User: How can a nanobody grip a site that mixes greasy aromatic rings with charged side chains? The rings need cover from water, while the charges need polar partners if they are buried. My target is a bacterial NADP oxidoreductase.

Target sequence: MALGHAQALADKVVVDICNPVDFSTFDSLVTPPGVATATLIAAEAPEARFVKAFNTTFAGTLAGGEVDGQPLDVFIATDDEAARTTVTEFVQSAGLNPVDCGPLRRAVELEAFQFVHMTLQDRLGLNWSSAIKILA

Starting nanobody: QVQLQESGGGLVQAGGSLRLSCVASGRISRISNMVWFRQAPGKERKFVAAIWGGEINYAESVKGRFTISRDNAKNTVHLQMNSLKPEDTAVYYCHSKDFRTDDDYWGKGTQVTVSS

A model of the two together, with the target as the first chain:
């Protein structure tokens, strides 16, 4: 994380798309259990309007905007309501389905589940072409 | 069942460049990860760069100087190392993990030496 940019990000909407895998083990994320990277970055740049989004979306599927004929779900977690609206509208304008996950601390679960999703690519032969969706 | 072989190491002056390659063979059809590590003399092996499917990550110490890439036609992953510094001197290893069997595979390493 490039902390020297915190002041330049004041009042900007900052979208965190990252899943910080510990590549030394492939057995965890680099953050302590129960702590999302998004939360740590947000604490170091409190003036930024921080949003967790797109971390569960593979680049290949995002380019097409769909999987199995359905729009991708984009899970959004943030403590900033104006930023939530901005990112939600952006997701909708791209033809994708925004899913409001509530507060930024939900990034813990989003990062963890996407880690599992990444391991399933090799385990199940999904070829990085799968997506996480809520079916209701 | 997976074999990894590094190449491309050597001696280079500070500020120079090297390109490492890691060729994978064997039962690699469902292994989409490749990680570069390095081990300096007397130090522990440390993460350098990874490619996993379409996801790429770098150690902070090499961001902007090193680039990892994949050539799927040749089952080869490259590490382009630019602006080399003496502290980049190490044996560089490539690694893959098979998530189906939980097995780890390592190459034998290639020496990179950066002189000042």
């Amino acid at each position: 994380m490039a902390l020297g940019h915190a002041q330049a990000l004041a009042d900007k909407v900052v979208v965190d798309i990252c899943n910080p895998v510990d590549f030394s083990t492939f057995d965890s994320l680099v953050t302590p259990p129960g702590v999302a990277t998004a939360t740590l970055i947000a604490a170091e740049a409190p003036e930024a309007r921080f949003v967790k989004a797109f971390n569960t979306t593979f680049a290949g599927t995002l380019a097409g905007g769909e999987v199995d004929g359905q729009p991708l779900d984009v899970f959004i977690a943030t403590d900033d309501e104006a930023a939530r609206t901005t990112v939600t509208e952006f997701v909708q304008s791209a033809g994708l389905n925004p899913v409001d996950c509530g507060p930024l601390r939900r990034a813990v679960e989003l990062e963890a589940f996407q880690f599992v999703h990444m391991t399933l690519q090799d385990r199940l032969g999904l070829n990085w072409s799968s997506a996480i969706k809520i079916l209701a | 069942q997976v074999q990894l072989q590094e190449s491309g190491g050597g001696l280079v002056q500070a500020g120079g460049s090297l390109r490492l390659s890691c060729v994978a063979s064997g039962r690699i059809s469902r292994i989409s990860n490749m990680v570069w590590f390095r081990q300096a003399p007397g130090k522990e092996r440390k993460f350098v760069a990874a490619i996993w499917g379409g996801e790429i990550n770098y150690a902070e110490s090499v961001k902007g100087r090193f680039t990892i890439s994949r050539d799927n036609a040749k089952n080869t992953v490259h590490l382009q190392m630019n602006s080399l510094k003496p502290e980049d001197t190490a044996v560089y290893y490539c690694h893959s993990k098979d998530f189906r069997t939980d097995d780890d595979y390592w190459g034998k390493g290639t020496q990179v030496t950066v002189s000042s």

Advisor: All structures and binding effects here come from computation, not measurement. Numbering is sequential along each chain, rather than by an antibody scheme.

The site includes a target loop carrying Phe23 and Phe26, a helical stretch with Met118, Thr119, Asp122 and Arg123, and nearby Trp128. All three binding loops of the nanobody, CDR1 to CDR3, touch it, as does the framework. Each variant is compared with the reference, the best binder so far.

User: Does Trp52→Leu with Asn57→Asp and Arg100→Gly favour or disfavour binding?

Advisor: It is predicted to disfavour binding. In the reference, CDR2's Trp52 touches target Val21, Phe23, Phe26, Phe115, Met118, Thr119 and Trp128, while binder Asn57 and Arg100 meet target Phe23 and Arg123, respectively. Leucine probably cannot span that surface, but the variant has no reliable pose to check.

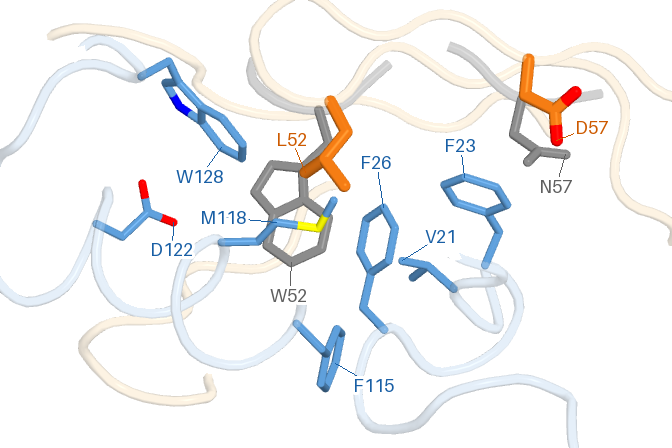
Trp52→Leu and Asn57→Asp, with old side chains gray, new ones orange and target residues, including Phe23, Phe26 and Trp128, blue. Throughout, dashed lines are the polar contacts of just the one model drawn; some don't hold up in repeat predictions, and the text doesn't count them.

User: Do Gly53→Asn, Lys97→Glu and Phe99→Gly make it bind better?

Advisor: No, predicted binding is far worse, with no dependable pose. CDR3's Lys97 and Phe99 both lie against target Phe26 in the reference, and binder Gly53 grazes target Trp128. Reversing a charge and removing a ring may undo that cover.

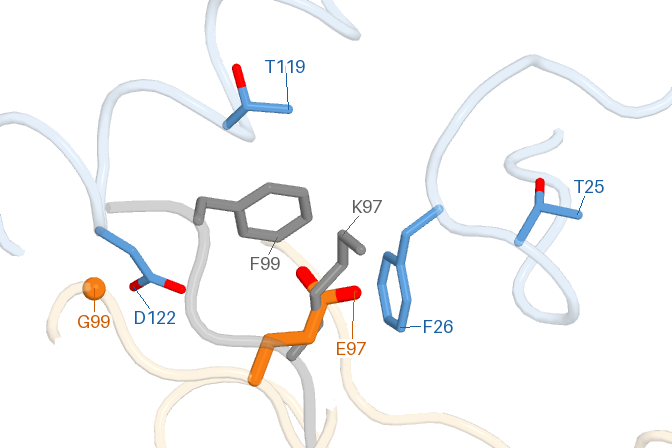
Phe99→Gly and Lys97→Glu laid onto the reference pose, near target Phe26 and Thr119.

User: Before I order Phe99→Val alone, does it hurt binding?

Advisor: Yes, modelled binding suffers. The original ring rests on target Phe26 and Thr119. Short, branched valine may not reach both, though its placement is uncertain.

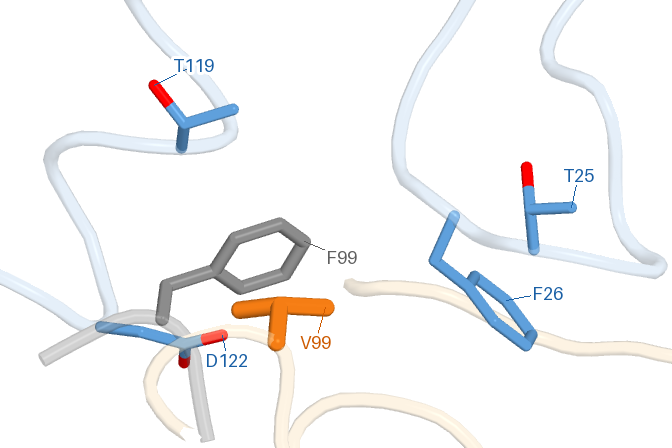
Phe99→Val beside target Phe26 and Thr119.

User: How do Ser32→Phe, Asn33→Met and Gly53→Tyr affect the bound state?

Advisor: It is predicted to be strongly destabilised. In the reference's CDR1, Ser32 hydrogen-bonds to target Asp122 and Trp128, and Asn33 touches target Phe26. No clear pose emerges, but phenylalanine cannot make serine's side-chain bonds, and two new rings could crowd target Trp128.

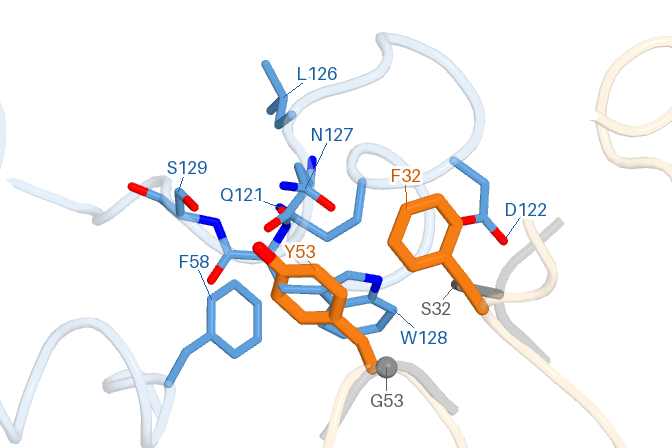
Ser32→Phe and Gly53→Tyr laid onto the reference pose, near target Asp122 and Trp128.

User: Is binding favoured by Ile31→Val, Ala50→Pro and Phe99→His?

Advisor: No, it is heavily disfavoured in the prediction. Binder Ile31 only brushes target Asp122, Ala50 meets target Phe23, and Phe99 spans target Phe26 and Thr119. Proline might distort the start of CDR2, but without a trustworthy pose or separate mutations, the cause stays open.

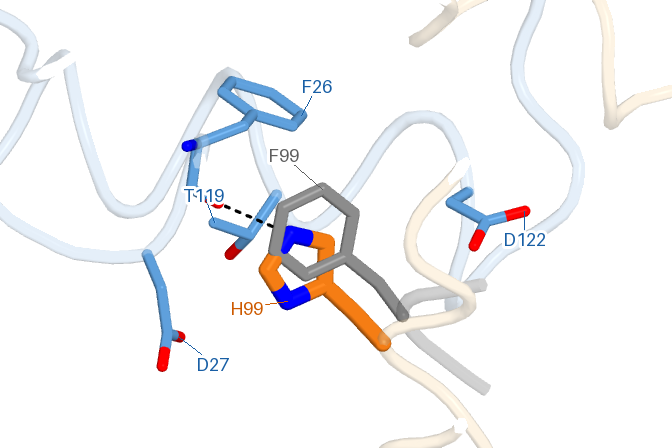
Phe99→His near target Phe26, Asp27, Thr119 and Asp122.

User: Does binding go up with Ser32→Glu, Gly53→Leu and Asn57→Ile?

Advisor: No, it is expected to fall, and the pose is unresolved. Glutamate would put negative charge where serine bonds to target Asp122, suggesting repulsion. The other mutations could disturb the fit at target Trp128 and Phe23.

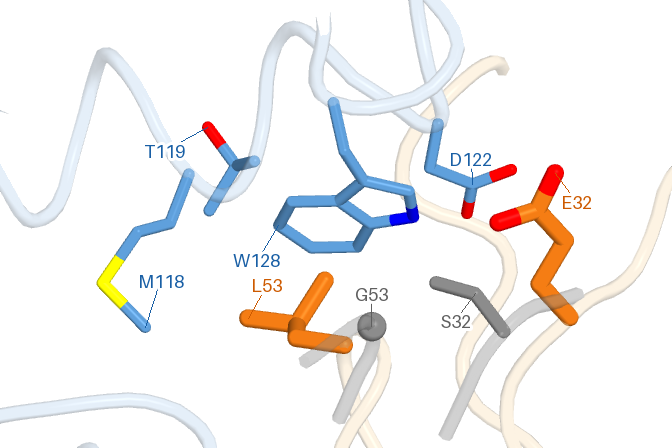
Ser32→Glu and Gly53→Leu near target Asp122 and Trp128.

User: Would Trp52→Phe, Glu55→Gln and Arg100→Gly hurt?

Advisor: Yes, computed binding suffers. Binder Glu55 and Arg100 originally touch target Met118 and Arg123, respectively. The new geometry is uncertain, but phenylalanine, although aromatic, probably covers less than tryptophan's double ring.

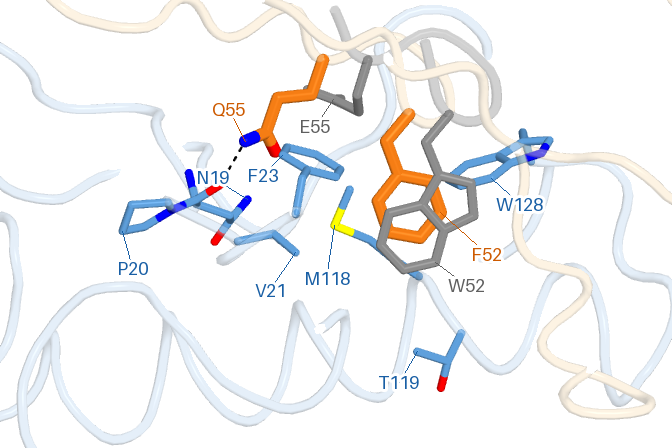
Trp52→Phe and Glu55→Gln near target Val21, Phe23, Met118 and Trp128.

User: What does Val35→Ala do to the bound state?

Advisor: It is stabilised in the model, and this variant becomes the reference. This CDR1 position gives up target Phe23 but keeps Phe26. Meanwhile, binder Ala50, Glu55 and Lys97 gain contacts with target Phe26, Phe23 and Asp27, respectively. A smaller side chain apparently lets the target loop settle closer.

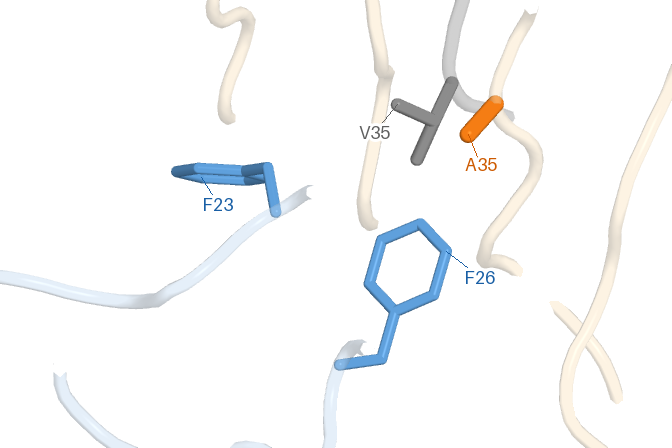
Val35→Ala beside target Phe23 and Phe26.

User: Does Ala35→Gly favour or disfavour binding?

Advisor: It disfavours predicted binding, so alanine stays. Glycine loses target Phe26, and binder Lys97 no longer packs against target Asp27. A methyl group seems the best fit, with valine too bulky and glycine leaving a gap.

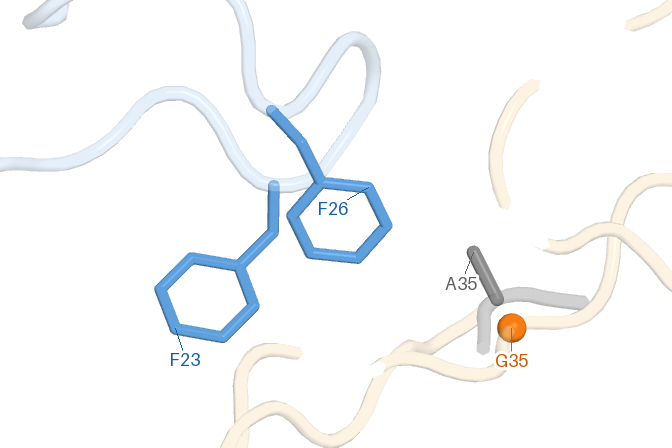
Ala35→Gly beside target Phe23 and Phe26.

User: Do Ser32→Thr, His95→Lys and Lys97→Arg improve binding?

Advisor: Yes, predicted binding goes up, and all three enter the reference. Thr32 keeps the side-chain hydrogen bonds to target Asp122 and Trp128, though not the backbone one. Position 95 trades contact with target Phe26 for a hydrogen bond to the target's Ser24 backbone. Arg97 preserves the packing on target Phe26 and the salt bridge to Asp27.

A close approach between binder Asp102 and target Asp27 also disappears. Less repulsion and the new bond may both help, but no single mutation can be credited.

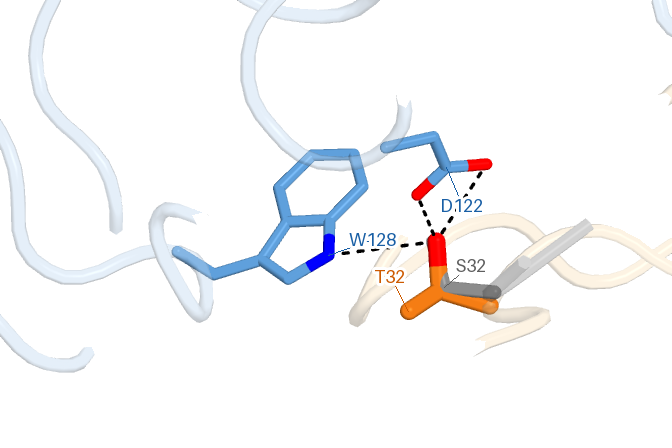
Ser32→Thr beside target Asp122 and Trp128.

User: If I order Phe99→His by itself, does binding suffer?

Advisor: No, it is predicted to be essentially neutral, and the reference stands. Histidine keeps the contacts with target Phe26, Thr119 and Asp122 and the backbone bond to Arg123. It adds a hydrogen bond to the target's Phe26 backbone but loses packing against Arg123, plausibly an even trade.

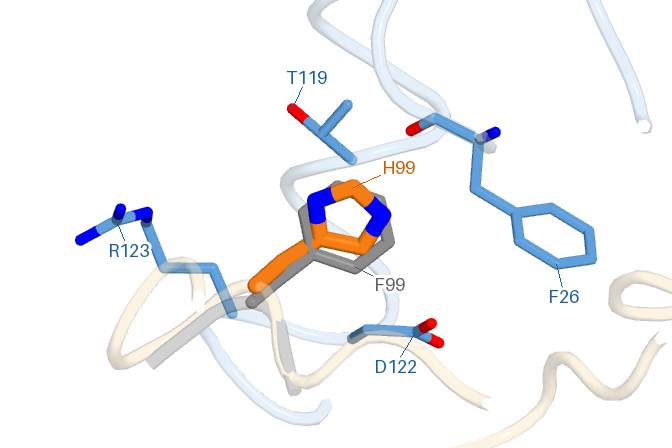
Phe99→His among target Phe26, Thr119, Asp122 and Arg123.

User: How would you characterise the bound state with Arg100→Leu?

Advisor: It is about unaltered in the model, so arginine stays. Either side chain leans on target Arg123, suggesting that this contact does not need the binder's positive charge.

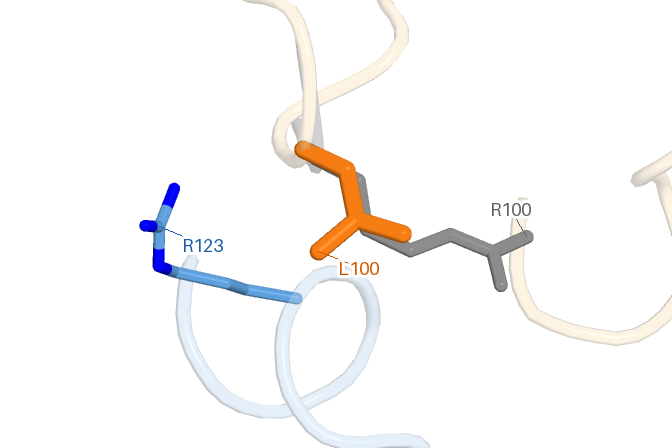
Arg100→Leu beside target Arg123.

User: Comment on whether Ala35→Arg, Ala50→Gly and Phe99→Leu favour binding.

Advisor: They strongly disfavour modelled binding. Arg35 gains a hydrogen bond to the target's Phe23 backbone, and binder Glu55 gains one to target Asn19. However, Gly50 nearly abandons the target's two loop phenylalanines, and Leu99 loses target Thr119 and Arg123. Binder Thr32 and Asn33 also lose bonds to target Trp128 and Asp122, respectively. The gains seem too small to repay the disturbed fit.

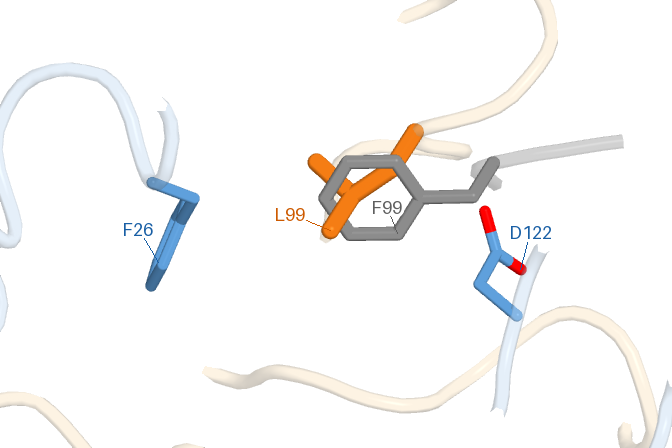
Phe99→Leu near target Phe26 and Asp122, with the old binder laid onto the new pose.

User: Is binding better with Asn33→Asp, Glu55→Asp and Asn57→Met?

Advisor: No, it is predicted to be far worse, with no credible placement. In the reference, Asn33 hydrogen-bonds to target Asp122, while Glu55 and Asn57 touch target Phe23. Replacing an amide with an acid beside that aspartate could turn attraction into repulsion.

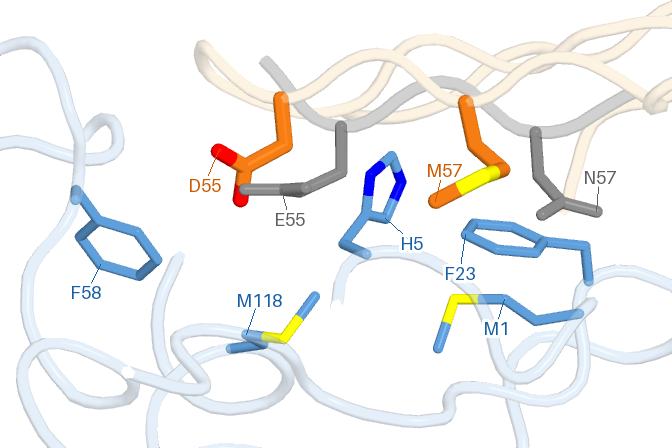
Asn57→Met and Glu55→Asp with target Phe23, Phe58 and Met118.

User: Does Arg97→Gly cost any binding?

Advisor: Yes, predicted binding suffers greatly, and the pose becomes unreliable. Glycine can neither cover target Phe26 nor form a salt bridge with Asp27, and it may loosen CDR3. This lone mutation shows that the position matters, without separating those roles.

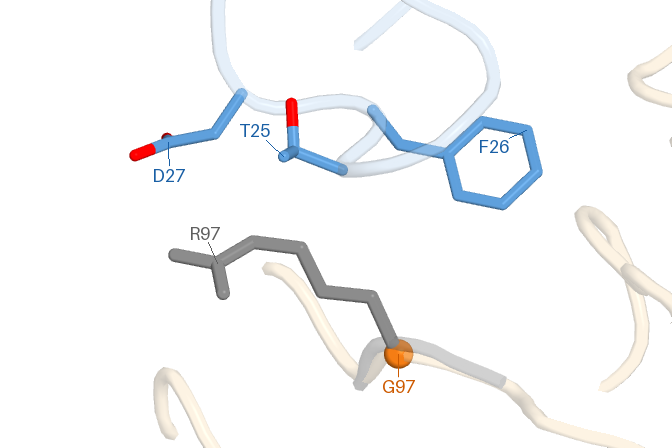
Arg97→Gly near target Thr25, Phe26 and Asp27.

User: What is the impact of Ala35→Pro, Ala50→Leu and Trp52→Leu on the bound state?

Advisor: It is severely destabilised in the prediction. All three original residues touch target Phe26, and Trp52 in this reference also hydrogen-bonds to target Asp122. Reshaping them probably spoils the hollow that receives the target loop, though no firm pose confirms it.

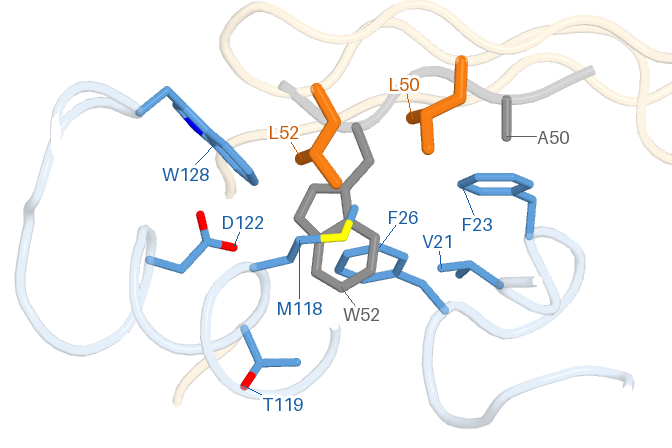
Trp52→Leu and Ala50→Leu near target Phe23, Phe26, Asp122 and Trp128.

User: Do Asn33→Asp, Asn57→Val and Asp102→Leu favour or disfavour binding?

Advisor: They are computed to disfavour it strongly. Val57 still touches target Phe23, and Leu102 finds no lasting contact. Target Asp122, however, loses its hydrogen bonds from binder positions 32, 33 and 52. It gains one from the binder's Phe99 backbone but sits near binder Asp98. Asp33 is the likeliest disruptor, although no variant isolates it.

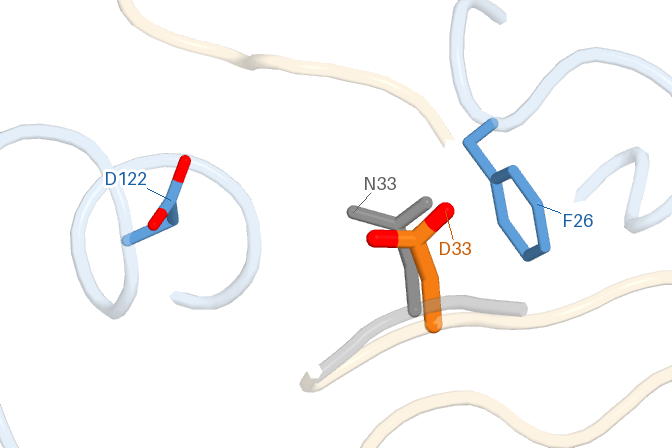
Asn33→Asp beside target Phe26 and Asp122.

User: Do Ile31→Leu, Glu55→Leu and Phe99→His make it bind better?

Advisor: Yes, predicted binding rises, making this the reference. Leu31 reaches target Asp122, where isoleucine had no steady contact. Leu55 keeps target Phe23 and adds Met118, both suitable neighbours for a hydrocarbon. His99 hydrogen-bonds to the target's Phe26 backbone while packing less widely.

Binder Arg30 also gains a bond to the target's Asp122 backbone, although binder Asp102 again approaches target Asp27. Since His99 alone is neutral, the leucines probably contribute, perhaps in concert with it.

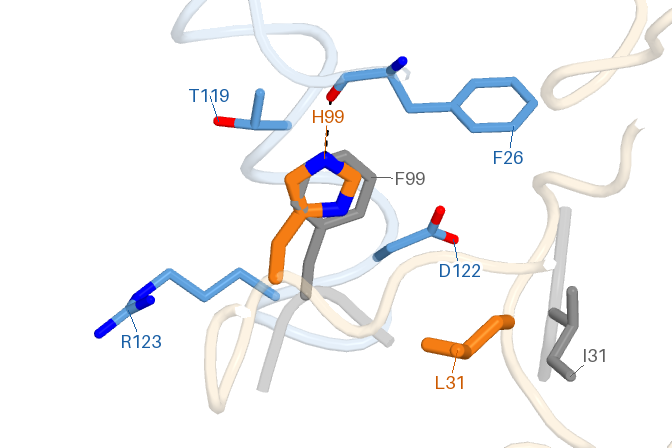
Phe99→His and Ile31→Leu near target Phe26, Thr119, Asp122 and Arg123.

User: Which design is best overall?

Advisor: The current reference, which is predicted to bind far better than the start. It carries Ile31→Leu, Ser32→Thr, Val35→Ala, Glu55→Leu, His95→Lys, Lys97→Arg and Phe99→His, and its interface is confidently modelled.

Its sequence: QVQLQESGGGLVQAGGSLRLSCVASGRISRLTNMAWFRQAPGKERKFVAAIWGGLINYAESVKGRFTISRDNAKNTVHLQMNSLKPEDTAVYYCKSRDHRTDDDYWGKGTQVTVSS

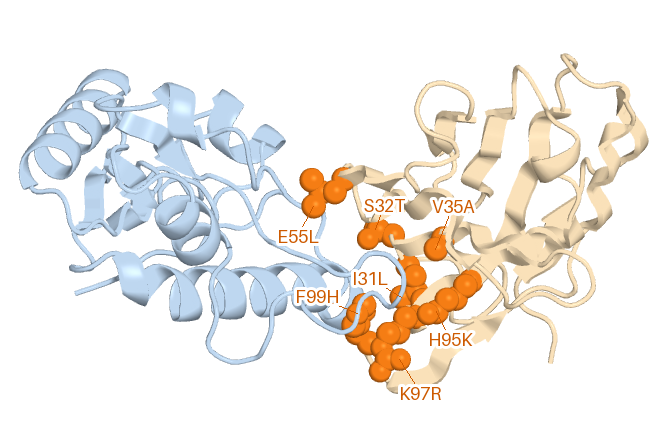
The whole final complex, with the target pale blue, the binder pale orange and side chains that differ from the start as orange spheres.

User: What does this target want from a binder?

Advisor: The predictions favour a close-fitting surface for target Phe23 and Phe26: broad Trp52 beside small Ala35 and Ala50, with framework Phe37 and Phe47 against the same loop. Target Asp122 is best served by neutral hydrogen-bond donors, here binder Thr32, Asn33 and Trp52. Binder position 97 calls for a long, positive side chain that covers target Phe26 and pairs with Asp27.

Binder position 99 suits a ring, either phenylalanine or histidine, while 100 tolerates arginine or leucine. Leu31, Leu55 and Lys95 belong to favourable combinations, though their individual value is unknown.

Single mutations argue against glycine at binder positions 35 or 97 and valine at 35 or 99. Less directly, the combinations argue against acids at 32 or 33, a smaller residue at 52, proline or bulk at 35 or 50, and large side chains at 53.